The surface this binder covers on its target, a winged helix DNA-binding protein, is mostly helical. It runs from the target's long first helix and C-terminal end across to a short, acidic loop, and mixes nonpolar patches with charged side chains. The binder is a 65-residue minibinder that faces it mainly with its second and third helices. All structures and binding outcomes here come from a model, and none has been measured.

The target sequence: MATDTSDAVDNLEKELVTLARRLRGLQRTLSDEAHPDLEPAQYALLNHVEELAPVRMADLVAALEVDKGPVSRACARLEEEGLLKRAADKSDARATLLTLTAAGKRKLTAARKKRHKVIEDLLKDWSPAQVKTFATQVSKFNKLAD

The starting binder: MPKSLRELAEELKEAAEEGKSYPYLASLIRQIVNYIIFHGGELSEDEIDEAERQMAKAAAKMASQ

Predicted starting complex, target first:
């Protein structure tokens, strides 16, 4: 029976493993293009800083739920590349807040556009209704942890 | 001492088997995903594959409710 809960769960698990491998492969394809793309850590950081800015390092690390060391190193590299900057906290001159530079915003926008194009190409044979349904189911899944 | 990817994946497996809450499982999944993102160049394919299998198993169980 195709509606057996155990069979459905097994199939979903298999599809999620396959999806994860496909997404990892696509990420590597982006890095092989003639124009350098953001590394995965840099992309994740710029997105989070854009959302949270102005943000302290400790708050960024807490939001990511990952070790401080790799996050701090990736932030330092982004700052060295001119994509991220530090600003003094007006309410506490001893606190340093992270924000994106204009170059950082432009780089992030370009990186999002590239990823959007990859998704569009993957789904080129899907109807708009199929894409919407998929997004709705993913949203429902994301809310399970709420 | 920071946990390794292998340790996080084992923790997720154990938590799912023990029936821990869905927010707890989701937090472990987020930690694993971000670990791979921020440590990716240091990880073997076997480590990533095992972590992905454990995430997929936990996620599929959560979705079956």
């Amino acid at each position: 029976m195709a509606t057996d809960t155990s069979d459905a769960v097994d199939n979903l698990e298999k599809e999620l493993v396959t999806l994860a491998r496909r997404l990892r492969g696509l990420q590597r394809t982006l890095s092989d293009e003639a124009h350098p793309d953001l590394e995965p850590a840099q992309y994740a950081l710029l997105n989070h800083v854009e959302e949270l800015a102005p943000v302290r390092m400790a708050d960024l690390v807490a939001a990511l739920e990952v070790d401080k060391g790799p996050v701090s190193r990736a932030c330092a590299r982004l700052e060295e590349e001119g994509l991220l900057k530090r600003a003094a906290d007006k309410s506490d001159a001893r606190a340093t807040l992270l924000t994106l530079t204009a170059a950082g915003k432009r780089k992030l926008t370009a990186a999002r556009k590239k990823r959007h194009k990859v998704i569009e190409d993957l789904l080129k044979d899907w109807s708009p209704a199929q894409v919407k349904t998929f997004a709705t189911q993913v949203s429902k899944f994301n809310k399970l942890a709420d | 001492m920071p946990k390794s990817l292998r340790e996080l994946a084992e923790e997720l497996k154990e938590a799912a088997e023990e029936g821990k809450s869905y927010p707890y499982l989701a937090s472990l999944i987020r930690q694993i995903v971000n670990y791979i993102i921020f440590h990716g160049g240091e990880l073997s394919e076997d480590e990533i594959d095992e972590a992905e299998r454990q995430m997929a198993k936990a996620a599929a169980k959560m979705a079956s409710q």

Problem. Round 1 makes Y22S in the binder's second helix. What happens when a large aromatic residue becomes a small polar one?

Solution. The variant is predicted to bind more tightly and becomes the running best. Tyr22 only grazes the target's Leu144 and Ala145, whereas Ser22 rests against Leu144. The binder's Pro23 and Ala26 now reach target Ala145, and its Phe38 reaches target Ala44. Removing the ring probably lets the helix settle closer.

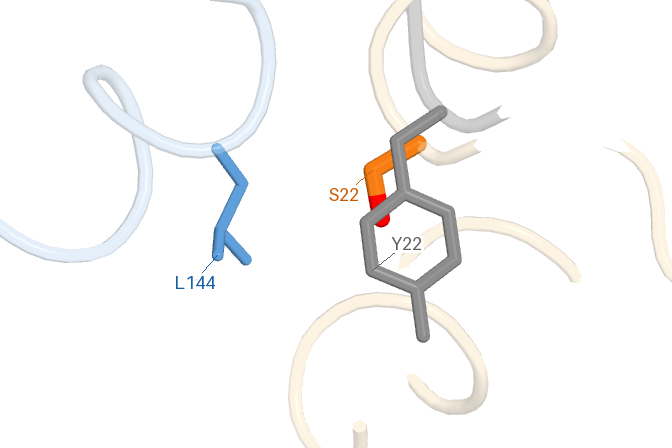
Y22S beside target Leu144, with the old side chain gray, the new one orange and target residues blue. Each close-up shows one of several predicted models, with close polar atoms joined by dashes; the text goes by what most predictions agree on, which may be fewer bonds.

Problem. How does the binder respond to I37T, further along the second helix, in round 2?

Solution. Predicted binding is about the same, so the running best stands. Ile37 touches the target's Pro40 and Ala41, while the shorter, more polar threonine keeps only Pro40. The contact with Ala41 seems to contribute little.

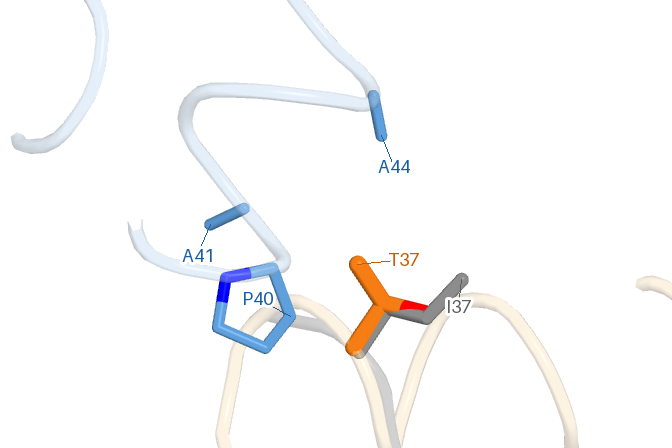
I37T with target Pro40, Ala41 and Ala44.

Problem. Round 3 combines N34F/D49Y/K57E across the second and third helices. What follows?

Solution. The calculation strongly disfavors the set, and it is dropped. Asn34 hydrogen-bonds to the backbone of target Leu64; phenylalanine lies against target His48, Leu64 and Val66 but cannot make that bond. Position 49 trades salt bridges to target Arg21 and Arg24 for contact with Val17, and Glu57 puts a negative charge beside target Glu13. Each could hurt, and their shares cannot be separated.

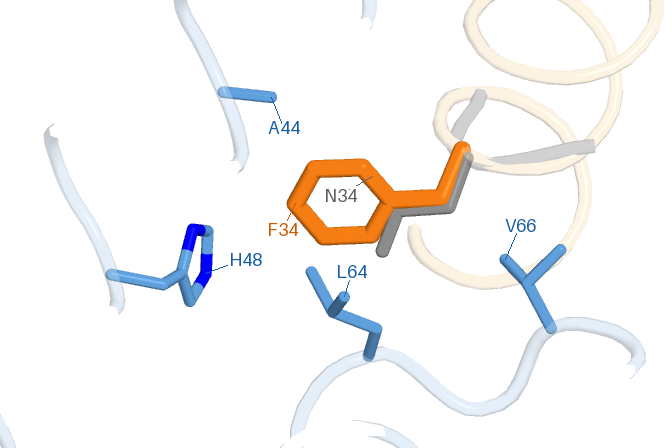
N34F with target Ala44, His48, Leu64 and Val66.

Problem. What comes of P23E/K57I/A59Y, again spanning both helices, in round 4?

Solution. This variant is predicted to bind much more weakly and is set aside. Pro23 sits against the target's Ala145 and Asp146, but Glu23 finds no lasting partner. Ile57 and Tyr59 still touch target Glu13 and Phe141, respectively, while the binder's Ser22 loses target Leu144 and its Ala63 loses Phe141. A bulky tyrosine, or a glutamate near an acidic chain end, may push this region away.

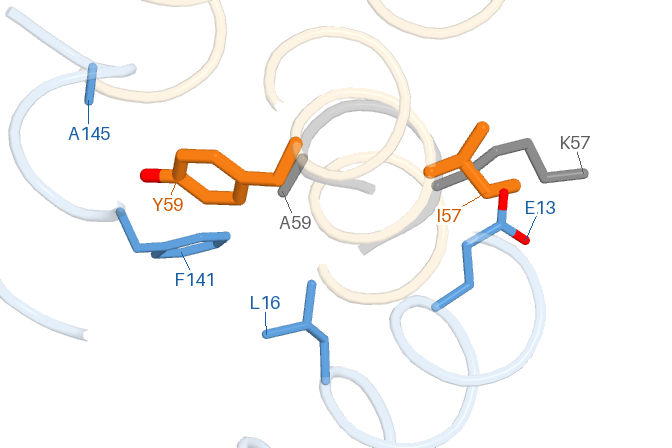
A59Y and K57I with target Glu13, Leu16, Phe141 and Ala145.

Problem. Round 5 alters both ends of the binder with M1S/P2V/A63V. How does it fare?

Solution. The calculation favors it, and all three substitutions enter the running best. Met1 has no stable contact, whereas Ser1 makes a backbone hydrogen bond to target Asp67, which Val2 touches more lightly than Pro2 does. In the third helix, Val63 keeps alanine's contact with target Phe141 and also reaches Leu12, plausibly filling more of a nonpolar patch. Either end could supply the gain.

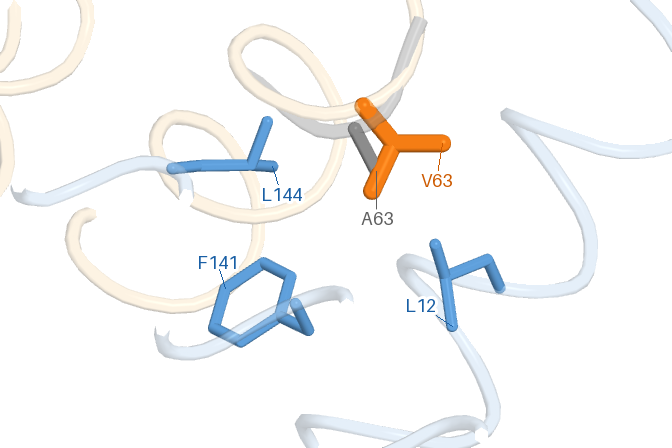
A63V with target Leu12, Phe141 and Leu144.

Problem. What does R30K/I37T/H39Y, all in the second helix, do in round 6?

Solution. The prediction hardly moves, and the running best is retained. Lys30 preserves arginine's salt bridge to target Glu65 and adds a hydrogen bond to the backbone of the target's Ala63. Tyr39, like histidine, hydrogen-bonds to target Asp67 and leans on Pro70. Thr37 again gives up target Ala41. The chemistry is largely conserved, which fits the result.

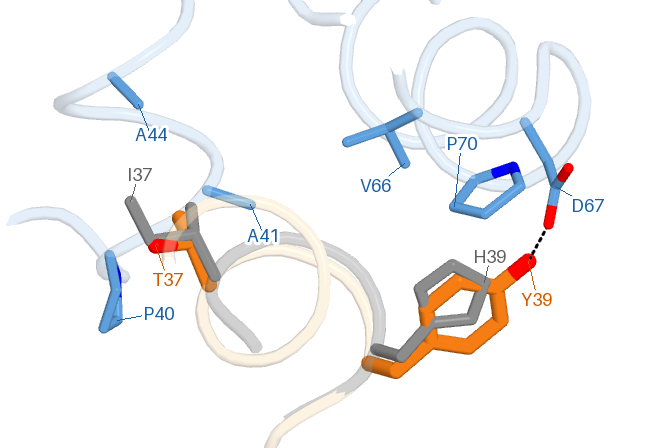
H39Y and I37T with target Pro40, Ala41, Ala44, Val66, Asp67 and Pro70.

Problem. Round 7 exchanges one ring for another in the second helix with F38H. What is the effect?

Solution. Much weaker binding is predicted, and the substitution is rejected. Phe38 occupies a pocket lined by the target's Ala41, Ala44, Leu45, Leu64, Val66, Pro70 and Val71. With histidine, the model cannot place the binder reliably. The likely reason is that a smaller, polar ring fills this greasy pocket poorly and buries nitrogens that need partners.

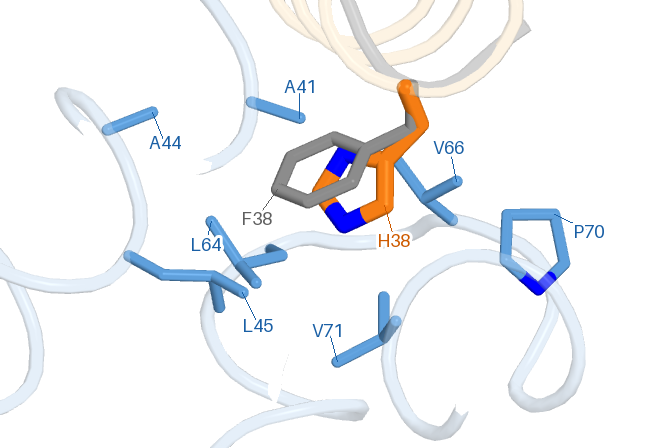
F38H, with the variant laid onto the earlier design's pose, among target Ala41, Ala44, Leu45, Leu64, Val66, Pro70 and Val71.

Problem. Round 8 applies I37T alone to the present running best. What is the answer on this background?

Solution. Computed binding is essentially unchanged, and isoleucine stays. Threonine holds target Pro40 and lets go of Ala41, as before. A salt bridge appears between binder Glu45 and target Arg28, with no net benefit.

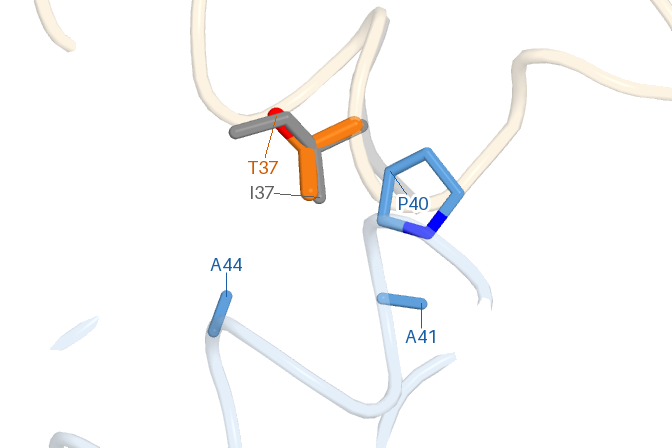
I37T beside target Pro40, Ala41 and Ala44.

Problem. In round 9, S1M/I48E/V63A restores two starting residues and adds an acid to the third helix. Where does that lead?

Solution. The variant is predicted to bind more weakly and is not kept. Position 1 loses its hydrogen bond to target Asp67, and position 63 loses target Leu12. Glu48 touches target Arg24 as isoleucine does and forms a salt bridge with it, but binder Glu45 loses its own bridge to that arginine. The result agrees with round 5, though it isolates no single substitution.

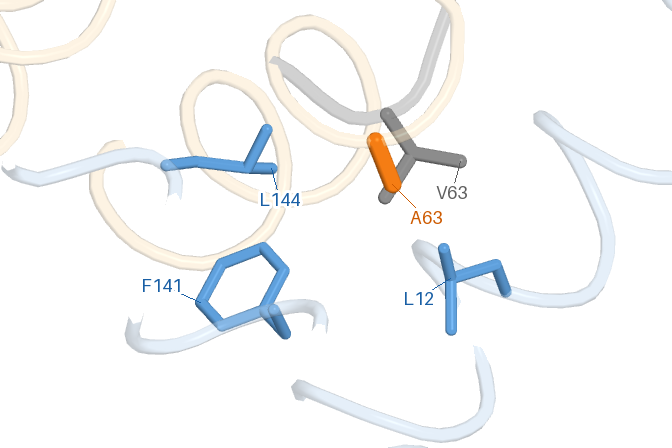
V63A with target Leu12, Phe141 and Leu144.

Problem. What happens to the third helix under A56G/A60S/M62K in round 10?

Solution. The set is heavily disfavored by the calculation and is discarded. In the running best, Ala56 meets target Leu16 and Val17, Ala60 meets target Leu12 and Glu13, and Met62 meets target Leu144. The variant has no dependable placement, so its contacts cannot be read. Glycine tends to loosen helices, and serine and lysine add polarity to a largely nonpolar face; any of these may contribute.

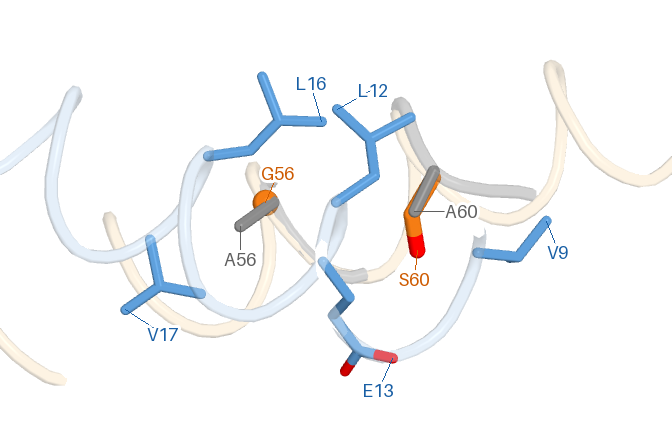
A60S and A56G with target Val9, Leu12, Glu13, Leu16 and Val17.

Problem. Round 11 brings S22A/R30K/S64A to the second and third helices. How does it compare?

Solution. It comes out about level in the calculation, leaving the running best in place. Ala22 touches target Leu144 just as serine does, suggesting that small size matters here more than the hydroxyl. Lys30 keeps the bridge to target Glu65 and again bonds to the target's Ala63 backbone. Ala64 only brushes target Val9, where serine makes fuller contact.

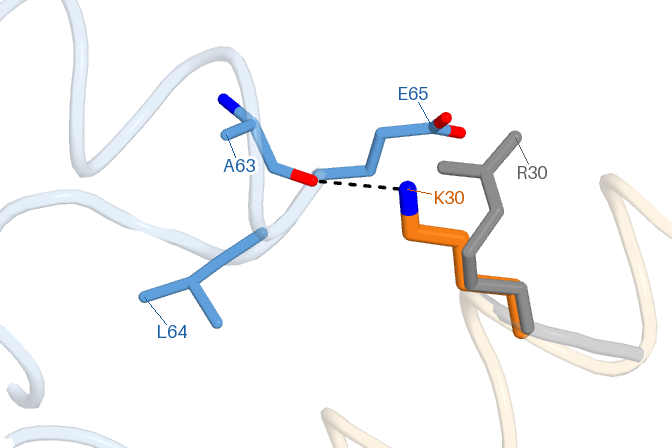
R30K with target Ala63, Leu64 and Glu65.

Problem. What about L12I/R30K/I37T, which brings in the binder's first helix, in round 12?

Solution. No real change in binding is predicted, and nothing is carried forward. Neither leucine nor isoleucine at binder position 12 engages the target consistently. Lys30 and Thr37 behave as before, so lysine's extra hydrogen bond again comes with no net gain.

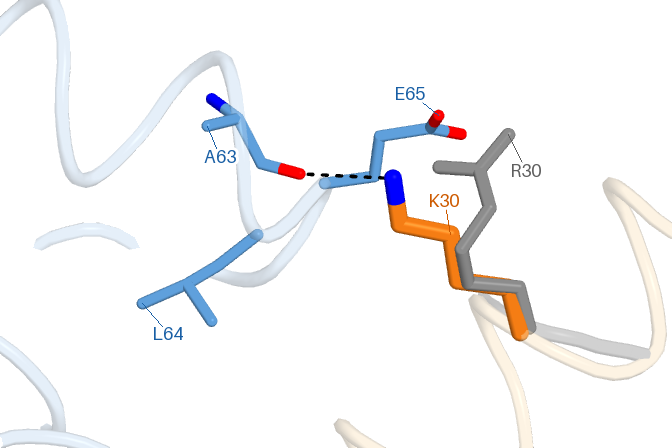
R30K beside target Ala63, Leu64 and Glu65.

Problem. Round 13 makes A56Q in the third helix. What does a longer side chain do here?

Solution. It is predicted to bind far more weakly, so alanine remains. Gln56 still touches target Leu16 and Val17, but the binder's Glu52 loses contact with target Ala20. A long, polar side chain against this nonpolar spot probably props the helices apart.

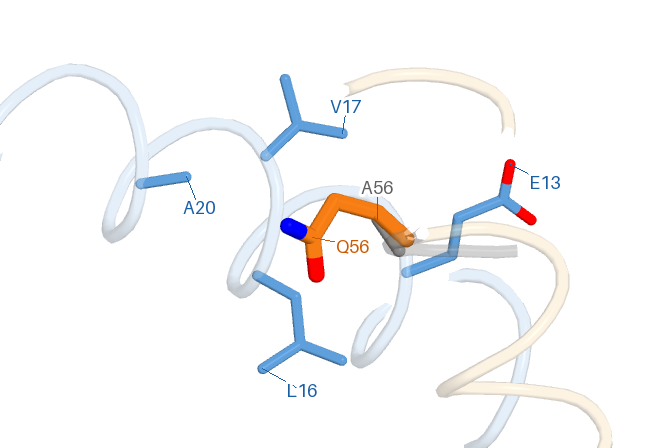
A56Q with target Glu13, Leu16, Val17 and Ala20.

Problem. How does H39Y, in the second helix, perform by itself in round 14?

Solution. The calculation has no clear preference, and histidine stays. Both rings hydrogen-bond to target Asp67 and lie against Pro70, so they appear to do the same job. The bridge from binder Glu45 to target Arg28 also reappears.

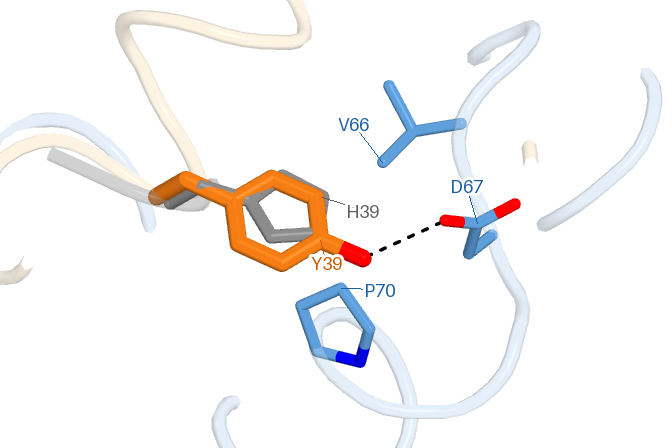
H39Y with target Val66, Asp67 and Pro70.

Problem. Round 15 introduces A59P in the third helix. What is the consequence?

Solution. Predicted binding weakens sharply, and the variant is dropped. Pro59 retains alanine's contact with target Phe141, but the binder's Ser22, Pro23 and Val63 lose target Leu144, Ala145 and Leu12, respectively. Proline lacks the backbone hydrogen a helix needs and may distort this segment. Similar losses accompany Tyr59 in round 4, hinting that the site is sensitive to shape.

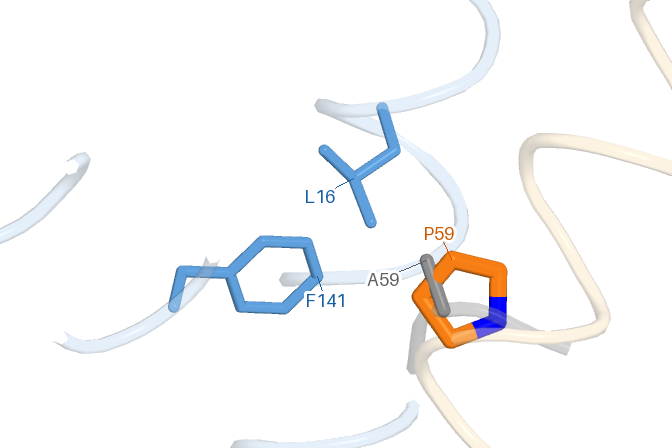
A59P with target Leu16 and Phe141.

Problem. In round 16, E14K/I37T/L43V alters the first helix, the second helix and a loop. What results?

Solution. Binding is predicted to stay much as it is, and the running best holds. Binder positions 14 and 43 have no persistent target contact before or after, which may explain why even a charge reversal passes unnoticed. Thr37 once more keeps only target Pro40.

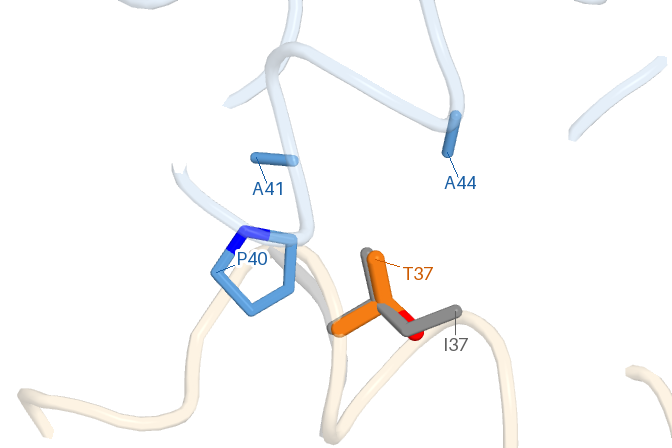
I37T near target Pro40, Ala41 and Ala44.

Problem. What does G41D, at the end of the second helix, change in round 17?

Solution. The computed outcome is about equal, so glycine is kept. Neither residue holds a contact with the target. The neighboring binder residue Glu42 gains a salt bridge to target Arg73, without a clear advantage.

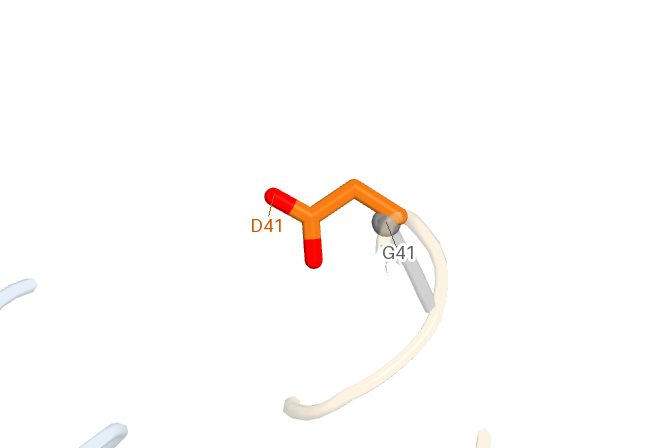
G41D, with no target residue close enough to be drawn.

The best design overall is the one from round 5. It carries M1S/P2V/Y22S/A63V and is predicted to bind much more tightly than the start, with a confidently modelled interface.

Its sequence: SVKSLRELAEELKEAAEEGKSSPYLASLIRQIVNYIIFHGGELSEDEIDEAERQMAKAAAKMVSQ

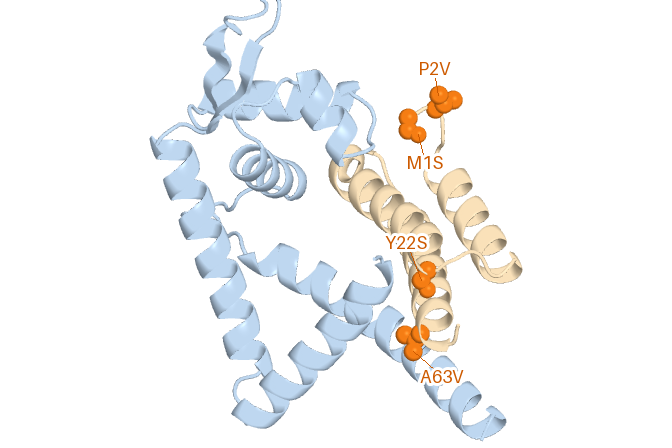
The whole final complex, with the target pale blue, the binder pale orange and side chains that differ from the start as orange spheres.

What, then, does this target want? The predictions favor a large nonpolar ring at binder position 38, in the pocket around target Leu45, Leu64 and Val71. They favor small residues where the surfaces meet closely: serine or alanine at 22, and alanine at 56 and 59. On evidence from combined substitutions only, they also favor Ala60, Met62 and Val63 against the patch containing target Leu12, Phe141 and Leu144, along with Pro23 and Ser1.

Around this core, the favored design keeps complementary polar groups: arginine or lysine at 30 for target Glu65, Asn34 for the target's Leu64 backbone, histidine or tyrosine at 39 for target Asp67, and acids at 45, 49 and 52 for target Arg24. Position 37 accepts isoleucine or threonine, and added hydrogen bonds or salt bridges at the rim do not reliably improve predicted binding. The calculation argues against a polar ring at 38, bulk at 22 or 56, and proline at 59, and less certainly against tyrosine at 59 or an acid facing target Glu13.